Swaps in a nanobody designed against ClpS

The starting design was a nanobody modelled against ClpS, an adaptor of the ATP-dependent Clp protease, from Bacteroidota. Its CDR2 and nearby framework lay along a target helix, while CDR3 reached across to an adjacent loop. Structures and outcomes here were all computed, so every change in binding is a prediction rather than a measurement.

Target sequence: MKEKSKVHESIDSGKNKIWSLTLYNDDIHTFDYVIKALIEVCGHDFVQAEQCAFITHYKGRCQVRTGEREDLKPMKERLVVKELKAIIE

Starting nanobody: QVQLQESGGGLVQAGGSLRLSCAASGTIFSLYAFGWYRQAPGKERELVAGISAGSFAAYADSVKSRFTISRDNAKNTVYLQMNSLKPEDTAVYYCAATTKFSGGYEYWGQGTQVTVSS

Computed backbone of the complex, before any changes:
């Protein structure tokens, strides 16, 4: 498992973990509000944002980005400022 | 306010097909997401299919591959094509609509009965 080349580095204490930014639905906001927020904060195009917003509505939550925790933290903070429920996990 | 009217329900033998329609009025249809719910006697109402304003569809596992939700913005109508019907699909089917991000729906039709005989 860890024998692969240094190009794809081995697991270390959290640096190689891929984190998820997950959006949760609420009873307050419209689809339009959420779609605009996802485009602005997470860099979605319209189709991606619309699908993610709908999945969140339909299933209660949706992963909207993945990546390093440090890259996701400002996105989470911006979504929280917009009063949206977002968690890094 | 939005008015929703379902039609197309009826009695069908197991393995058969039905197409439900949901006509919407009193609103700008293209702004709404829609869902089809069903409720069997003594059971909770369950969401079986949903469609976004942009026509992205999602399904409950119990109906995936057998049911297809679609919308026709020119006719202000949402459809549920139900194939390979089973007695377990027997229920009152409701159309629902919303512009809200919530897990619920703001507007509901009166329902149409679907009965699948074995």
């Amino acid at each position: 498992m860890k024998e692969k080349s240094k190009v794809h580095e081995s697991i270390d204490s959290g640096k190689n973990k891929i984190w998820s930014l997950t959006l949760y639905n609420d009873d307050i906001h419209t689809f339009d509000y959420v779609i605009k927020a996802l485009i602005e904060v997470c860099g979605h195009d319209f189709v991606q944002a619309e699908q993610c917003a709908f999945i969140t509505h339909y299933k209660g939550r949706c992963q909207v980005r993945t990546g390093e925790r440090e890259d996701l933290k400002p996105m989470k903070e911006r979504l929280v400022v917009k009063e949206l429920k977002a968690i890094i996990e | 306010q939005v008015q929703l009217q379902e039609s197309g329900g009826g009695l069908v033998q197991a393995g058969g097909s039905l197409r439900l329609s949901c006509a919407a009025s009193g609103t700008i249809f293209s702004l709404y997401a829609f869902g089809w719910y069903r409720q069997a006697p003594g059971k909770e109402r369950e969401l079986v299919a949903g469609i976004s304003a942009g026509s992205f569809a999602a399904y409950a596992d119990s109906v995936k591959s057998r049911f297809t939700i679609s919308r026709d913005n020119a006719k202000n109508t949402v459809y549920l094509q139900m194939n390979s019907l089973k007695p377990e699909d027997t229920a009152v089917y409701y159309c629902a609509a919303t512009t809200k991000f919530s897990g619920g729906y703001e507007y509901w039709g009166q329902g149409t009965q679907v009965t699948v005989s074995s």

Residues are numbered sequentially along each chain, not by an antibody scheme. All swaps were in the nanobody, and each trial was built on, and compared with, the running best.

Trial 1 was Ala58→Phe/Ser102→Arg. Ala58, in CDR2, rested against target Tyr58, while Ser102, in CDR3, touched target Asp27 and hydrogen-bonded through its backbone to Asp26 and His57. The variant was a far poorer predicted binder. It could not be placed reliably on the target, and either larger side chain may have been responsible.

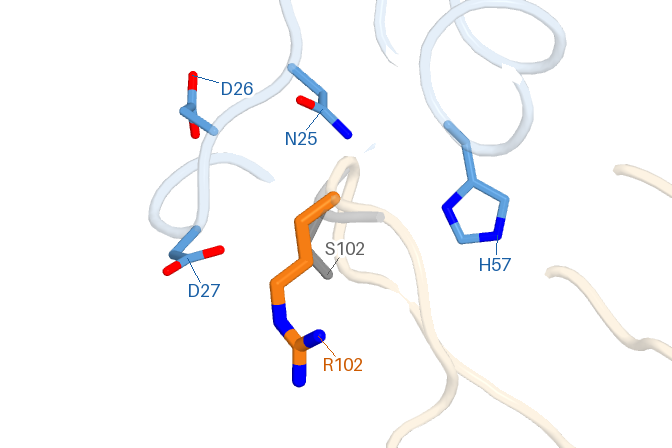
Ser102→Arg near target Asp26, Asp27 and His57, with the old side chain in gray, the new in orange and target residues in blue. These views use one predicted model apiece and draw its polar contacts as dashes; the description keeps to bonds found in a majority of the models.

Trial 2 was Phe56→Leu/Tyr59→Thr, both in CDR2. Phe56 lay against Gln51, Phe54 and Ile55 of the target helix, and Tyr59 only grazed target Tyr58. The pair came out far behind in the prediction. Leucine reached target Glu50 but lost Ile55, and nanobody Ala33 left target Phe54. Thinner hydrophobic cover was a plausible cause, though the swaps were not separated here.

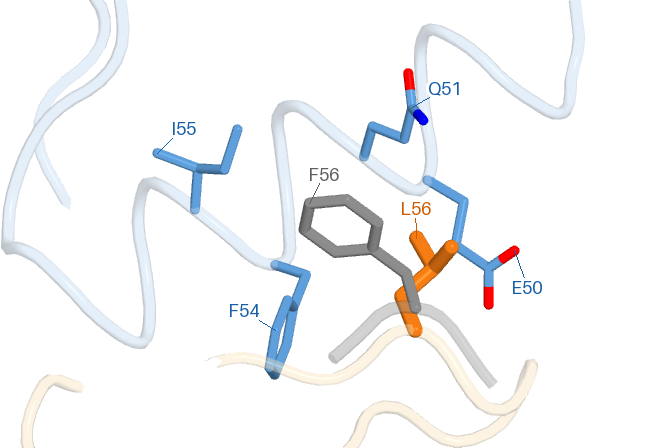
Phe56→Leu beside target Glu50, Gln51, Phe54 and Ile55.

Trial 3, Tyr105→Asn, replaced a CDR3 residue that both leaned on target His57 and hydrogen-bonded to it. The predicted effect was strongly negative, and no dependable complex emerged. Asparagine can form hydrogen bonds, but probably lacked the reach and flat surface of the ring.

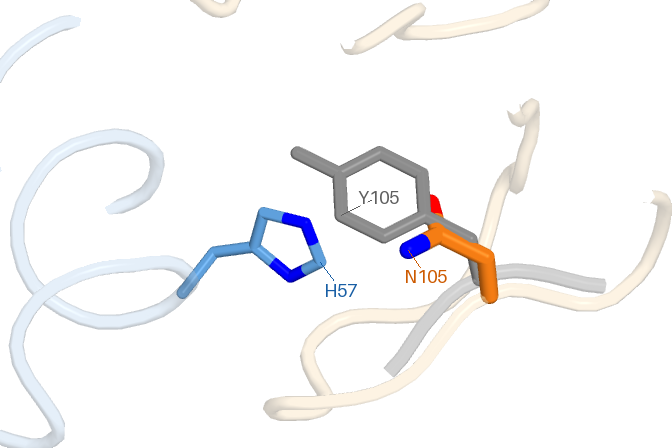
Tyr105→Asn beside target His57.

Trial 4 was Leu31→Ile/Lys100→Arg. Leu31, in CDR1, had no lasting target contact, and Lys100, in CDR3, merely brushed the target's loop and His57. This variant ranked higher and became the running best. Ile31 stayed off the target, while Arg100 hydrogen-bonded to the backbone of target Ile28. Arginine's guanidinium group suits an exposed carbonyl, a plausible source of the gain, though neither swap was tried alone.

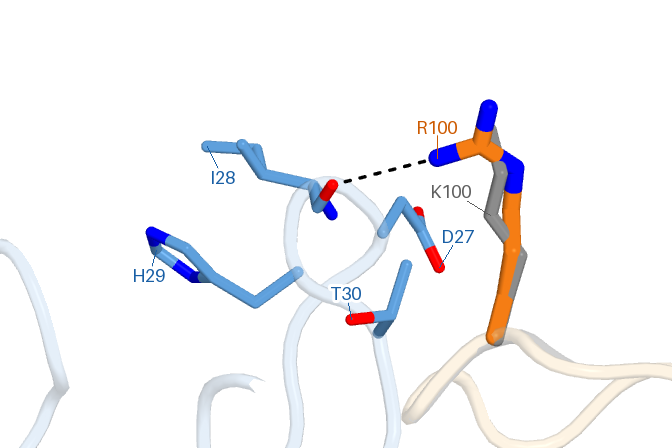
Lys100→Arg beside target Asp27, Ile28, His29 and Thr30.

Trial 5, Ala53→Pro, altered a CDR2 residue whose backbone hydrogen-bonded to target Glu50. The swap was predicted to impair binding. That bond disappeared, as did the contact between nanobody Phe101 and target Phe31. Proline has no amide hydrogen to offer a carboxylate, which likely explained the lost bond.

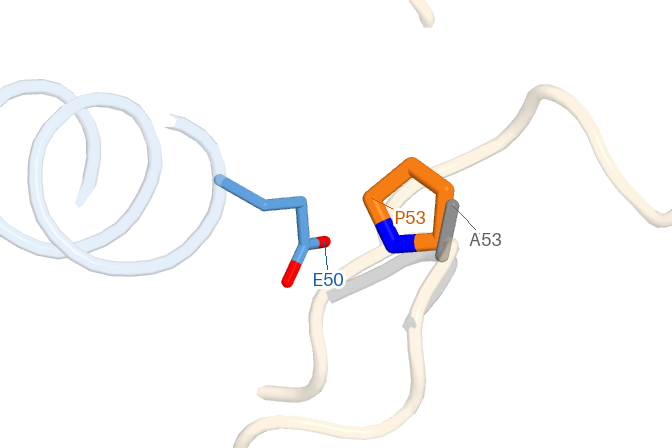
Ala53→Pro beside target Glu50.

Trial 6 was Thr98→Arg/Phe101→Arg, in CDR3. Thr98 skimmed target Phe31 and His57, whereas Phe101 nestled among target Leu23, Tyr24, Asn25, Phe31, Val34, Ala53 and Thr56, with a backbone bond to His29. The variant ranked much lower and had no trustworthy placement. Burying a charge in that largely nonpolar pocket was probably costly, but Arg98 may also have contributed.

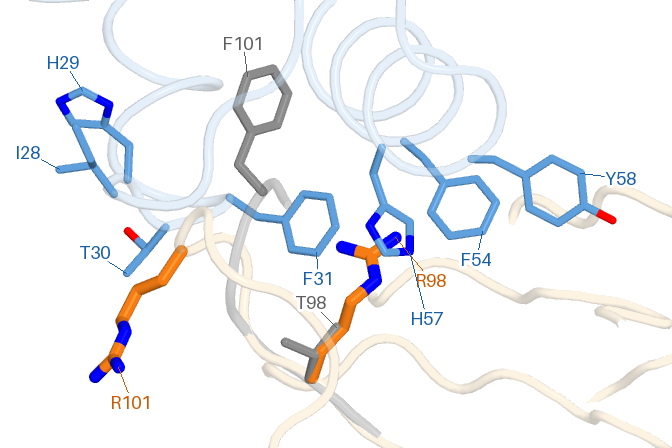
Thr98→Arg/Phe101→Arg laid onto the earlier design's pose, near target His29, Phe31, Phe54 and His57.

Trial 7, Arg100→Glu/Ser102→Val, changed the residue bonded to target Ile28 and the one lying along target Asp26, Asp27 and His57. It came out well behind in the prediction, with its position on the target uncertain. Glutamate cannot donate arginine's hydrogen bond and may have been repelled by the aspartates, though valine's share was unknown.

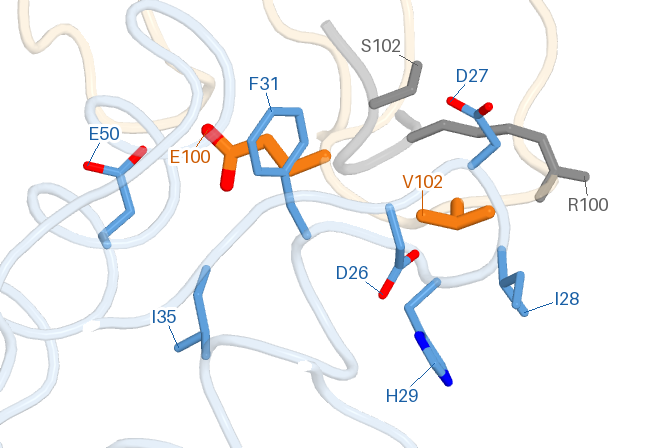
Arg100→Glu/Ser102→Val laid onto the earlier design's pose, near target Asp26, Asp27, Ile28 and His29.

Trial 8 was Gly103→Lys, at a CDR3 position in faint contact with target Asn25 and His57. The result was a poorer predicted binder. The contacts were unchanged and did not explain this; the loop may have needed glycine's flexibility.

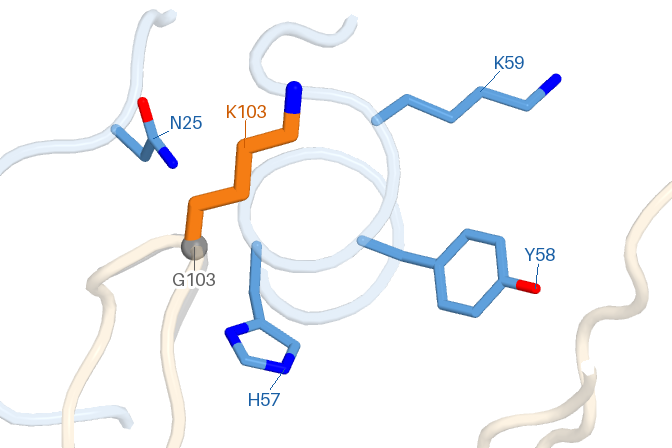
Gly103→Lys near target Asn25, His57, Tyr58 and Lys59.

Trial 9, Gly104→Pro, changed the next residue, which just grazed target His57. The predicted effect was negative. Proline made no lasting contact, Arg100 lost its bond to target Ile28, and Phe101 left target Tyr24 while gaining a backbone bond to His57. The rigid ring seemed to have reshaped CDR3.

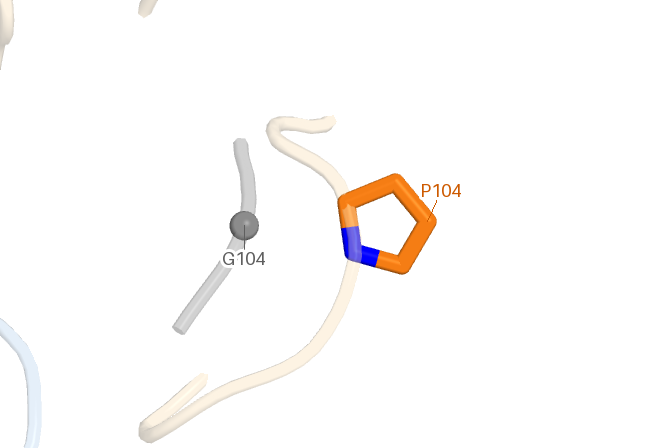
Gly104→Pro, with no target residue close enough to be drawn.

Trial 10 was Ile51→Phe/Phe56→Tyr. Ile51, in CDR2, scarcely met target Phe54, while Phe56 covered target Gln51, Phe54 and Ile55. Together they were predicted to impair binding severely. Phe51 added no contact, Tyr56 lost target Ile55, and Phe101 lost target Tyr24, although nanobody Tyr32 reached target Phe31. Either the hydroxyl at 56 or the bulk at 51 could have disturbed the fit.

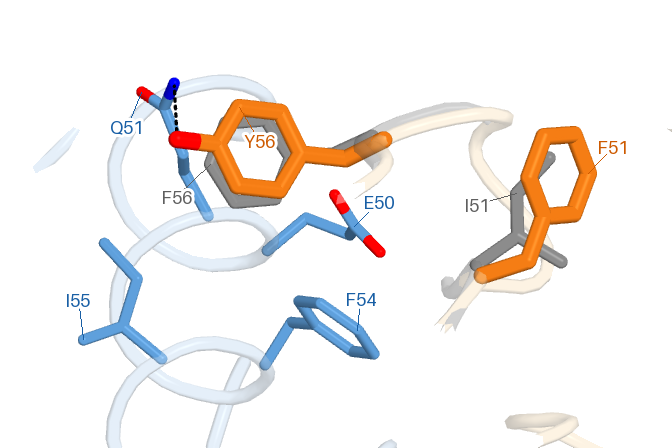
Ile51→Phe/Phe56→Tyr near target Glu50, Gln51, Phe54 and Ile55.

Trial 11, Ala58→Leu, enlarged a side chain that touched only target Tyr58. It gave a far better predicted binder and was carried forward. Leucine contacted target Phe54 and Ile55 as well as Tyr58, apparently filling a hydrophobic hollow on the helix that alanine had left open.

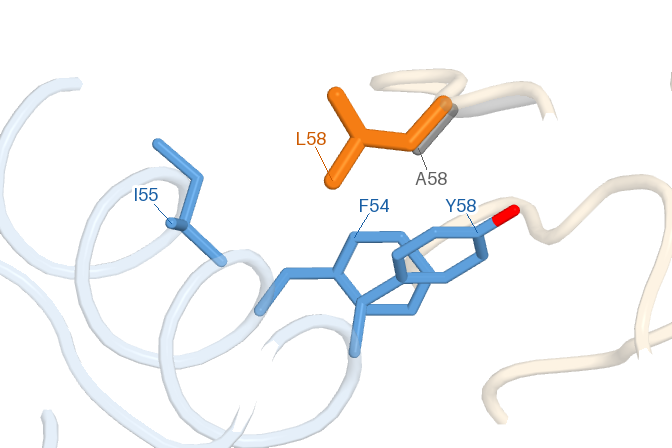
Ala58→Leu beside target Phe54, Ile55 and Tyr58.

Trial 12, Leu58→Phe, put a ring in place of the leucine lying against target Phe54, Ile55 and Tyr58. This ranked far lower. The ring traded target Ile55 for Lys59, and the backbone bonds from nanobody Ala53 to target Glu50 and from Ala60 to target Tyr58 were lost. Despite some new contacts elsewhere, phenylalanine appeared too bulky to let the nanobody sit as before.

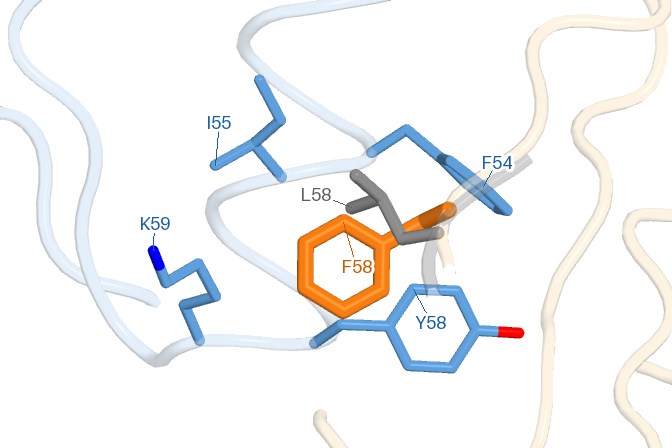
Leu58→Phe beside target Phe54, Ile55, Tyr58 and Lys59.

Trial 13 was Ile51→Thr/Tyr59→Phe, at residues that only brushed target Phe54 and Tyr58, respectively. The variant came out behind in the prediction. Its contacts were the same, so the cause may have lain within the nanobody's own fold.

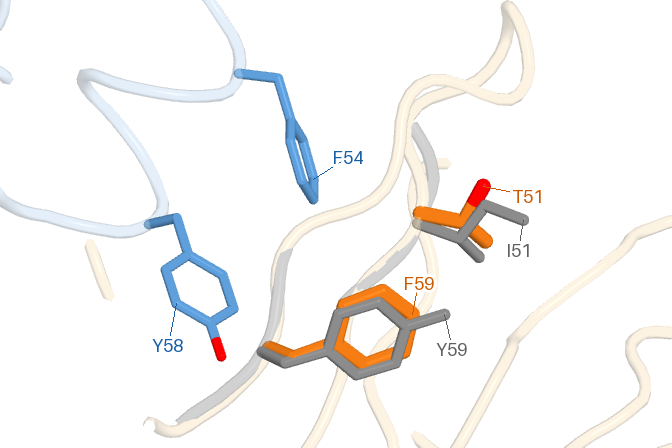
Ile51→Thr/Tyr59→Phe near target Phe54 and Tyr58.

Trial 14, Ile51→Val, shortened the same residue at the edge of target Phe54. Predicted binding was essentially unchanged, and isoleucine stayed. Valine touched the target just as lightly, and its similar branched, nonpolar shape probably made it an adequate substitute.

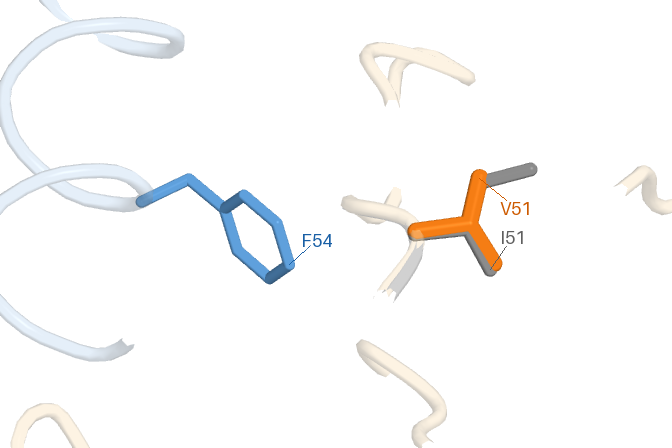
Ile51→Val near target Phe54.

Trial 15 was Phe101→Leu/Ser102→Tyr, changing the residue in the pocket by target Phe31 and Val34 and its neighbor beside Asp26 and Asp27. It ranked about level, and the running best stood. Leu101 kept target Asn25, Val34, Ala53 and Thr56 but lost Leu23, Tyr24 and Phe31, while it and Arg100 gained backbone bonds to target His57. Tyr102 retained serine's contacts, suggesting room for a large side chain there, although opposing effects could have cancelled.

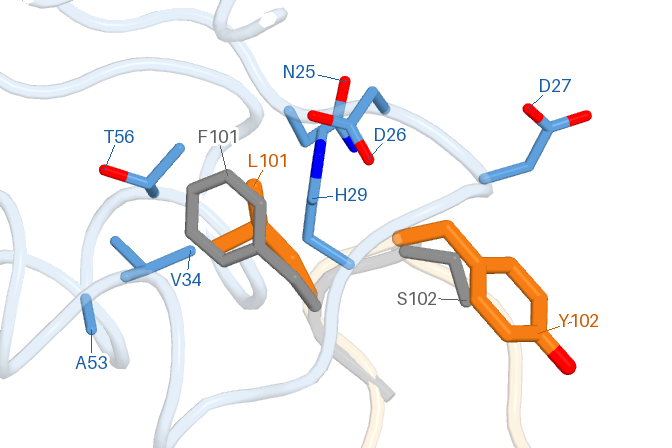
Phe101→Leu/Ser102→Tyr near target Asn25, Asp26, Asp27, Val34, Ala53 and Thr56.

Trial 16 made Phe56→Leu alone, removing the ring that lay on target Gln51, Phe54 and Ile55. The predicted effect was sharply negative. Leucine again failed to reach target Ile55, a contact tyrosine had also lost, which suggested that this spot needed phenylalanine's broad, wholly nonpolar face.

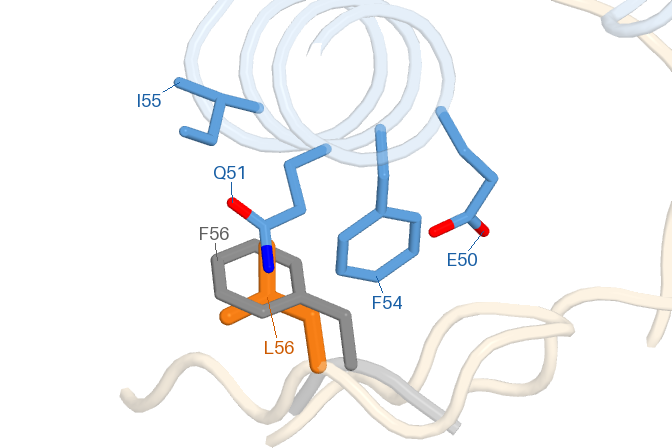
Phe56→Leu near target Glu50, Gln51, Phe54 and Ile55.

Trial 17, Phe101→Ile, replaced the ring that sat in the target's pocket between Leu23, Phe31, Val34 and Thr56. The swap was predicted to improve binding and joined the running best. Isoleucine touched a smaller area, target Asn25, Asp26, Phe31 and Val34, and kept the backbone bond to His29, while Ser102 gained a hydrogen bond to target Asp27. The compact side chain may have let CDR3 settle more favorably against the target loop.

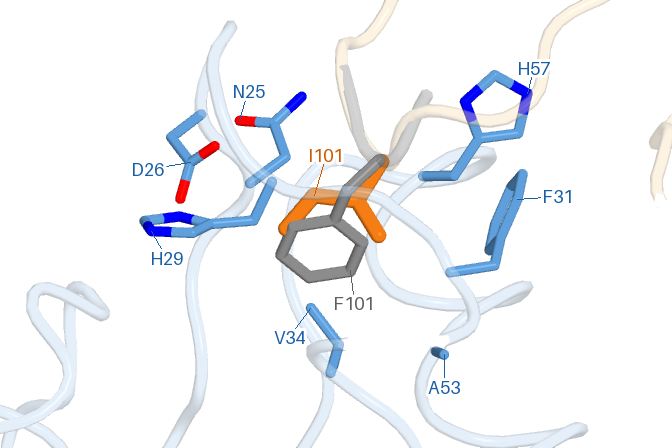
Phe101→Ile near target Asn25, Asp26, His29, Phe31 and Val34.

Trial 18, Thr98→Tyr, changed a residue in only glancing contact with target Phe31 and His57. It was a much poorer predicted binder, with no reliable placement. Since the variant carrying arginine here had fared similarly, space was probably tight.

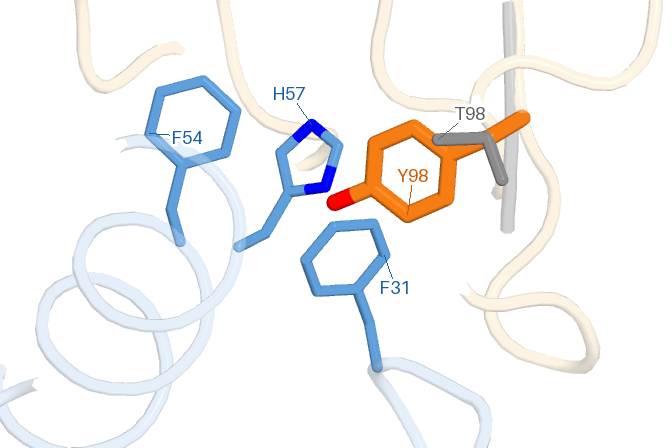
Thr98→Tyr laid onto the earlier design's pose, near target Phe31, Phe54 and His57.

Trial 19 was Gly50→Arg, at a CDR2 position that lightly met target Phe54 and Tyr58. It ranked far lower and yielded no convincing complex. Glycine likely left room for those target rings, which a long, charged side chain would have crowded.

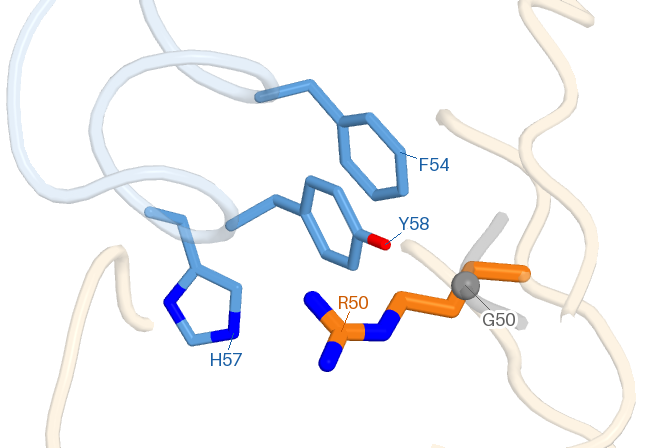
Gly50→Arg near target Phe54, His57 and Tyr58.

The best design overall carried Leu31→Ile/Ala58→Leu/Lys100→Arg/Phe101→Ile. It was a far better predicted binder than the start, and its interface was modelled with confidence.

Final nanobody: QVQLQESGGGLVQAGGSLRLSCAASGTIFSIYAFGWYRQAPGKERELVAGISAGSFALYADSVKSRFTISRDNAKNTVYLQMNSLKPEDTAVYYCAATTRISGGYEYWGQGTQVTVSS

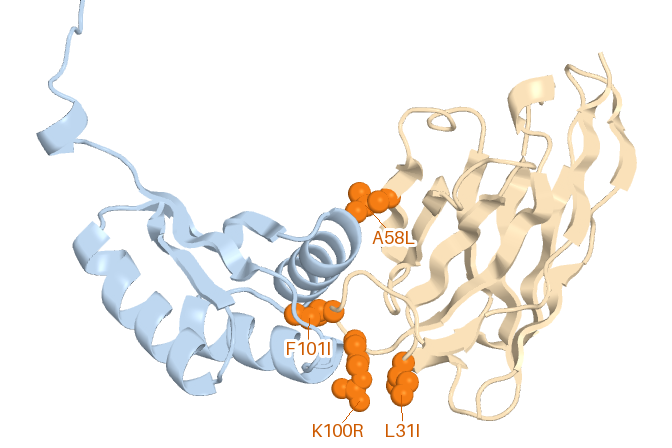
The final complex, with the target in pale blue, the nanobody in pale orange and side chains that differ from the start as orange spheres.

Along the target helix, the predictions favored closely fitted hydrophobic cover of Phe54, Ile55 and Tyr58, supplied by nanobody Phe56 and Leu58 with support from Ala33 and Leu47. Ser52 and the backbone of Ala53 and Gly54 provided hydrogen bonds to target Glu50. In CDR3, they favored a compact nonpolar residue at 101 against target Phe31 and Val34, and tyrosine at 105 against target His57. The backbone of Thr99, Ile101 and Ser102 paired with that of target Phe31, His29 and Asp26, and arginine at 100, though never isolated, appeared to suit the backbone of target Ile28.

The predictions disfavored bulky side chains at nanobody positions 50 and 98, leucine at 56, a ring at 58, proline at 53 or 104, and lysine in place of Gly103. On the weaker evidence of paired swaps, they also argued against an acid at 100 and a charge at 101.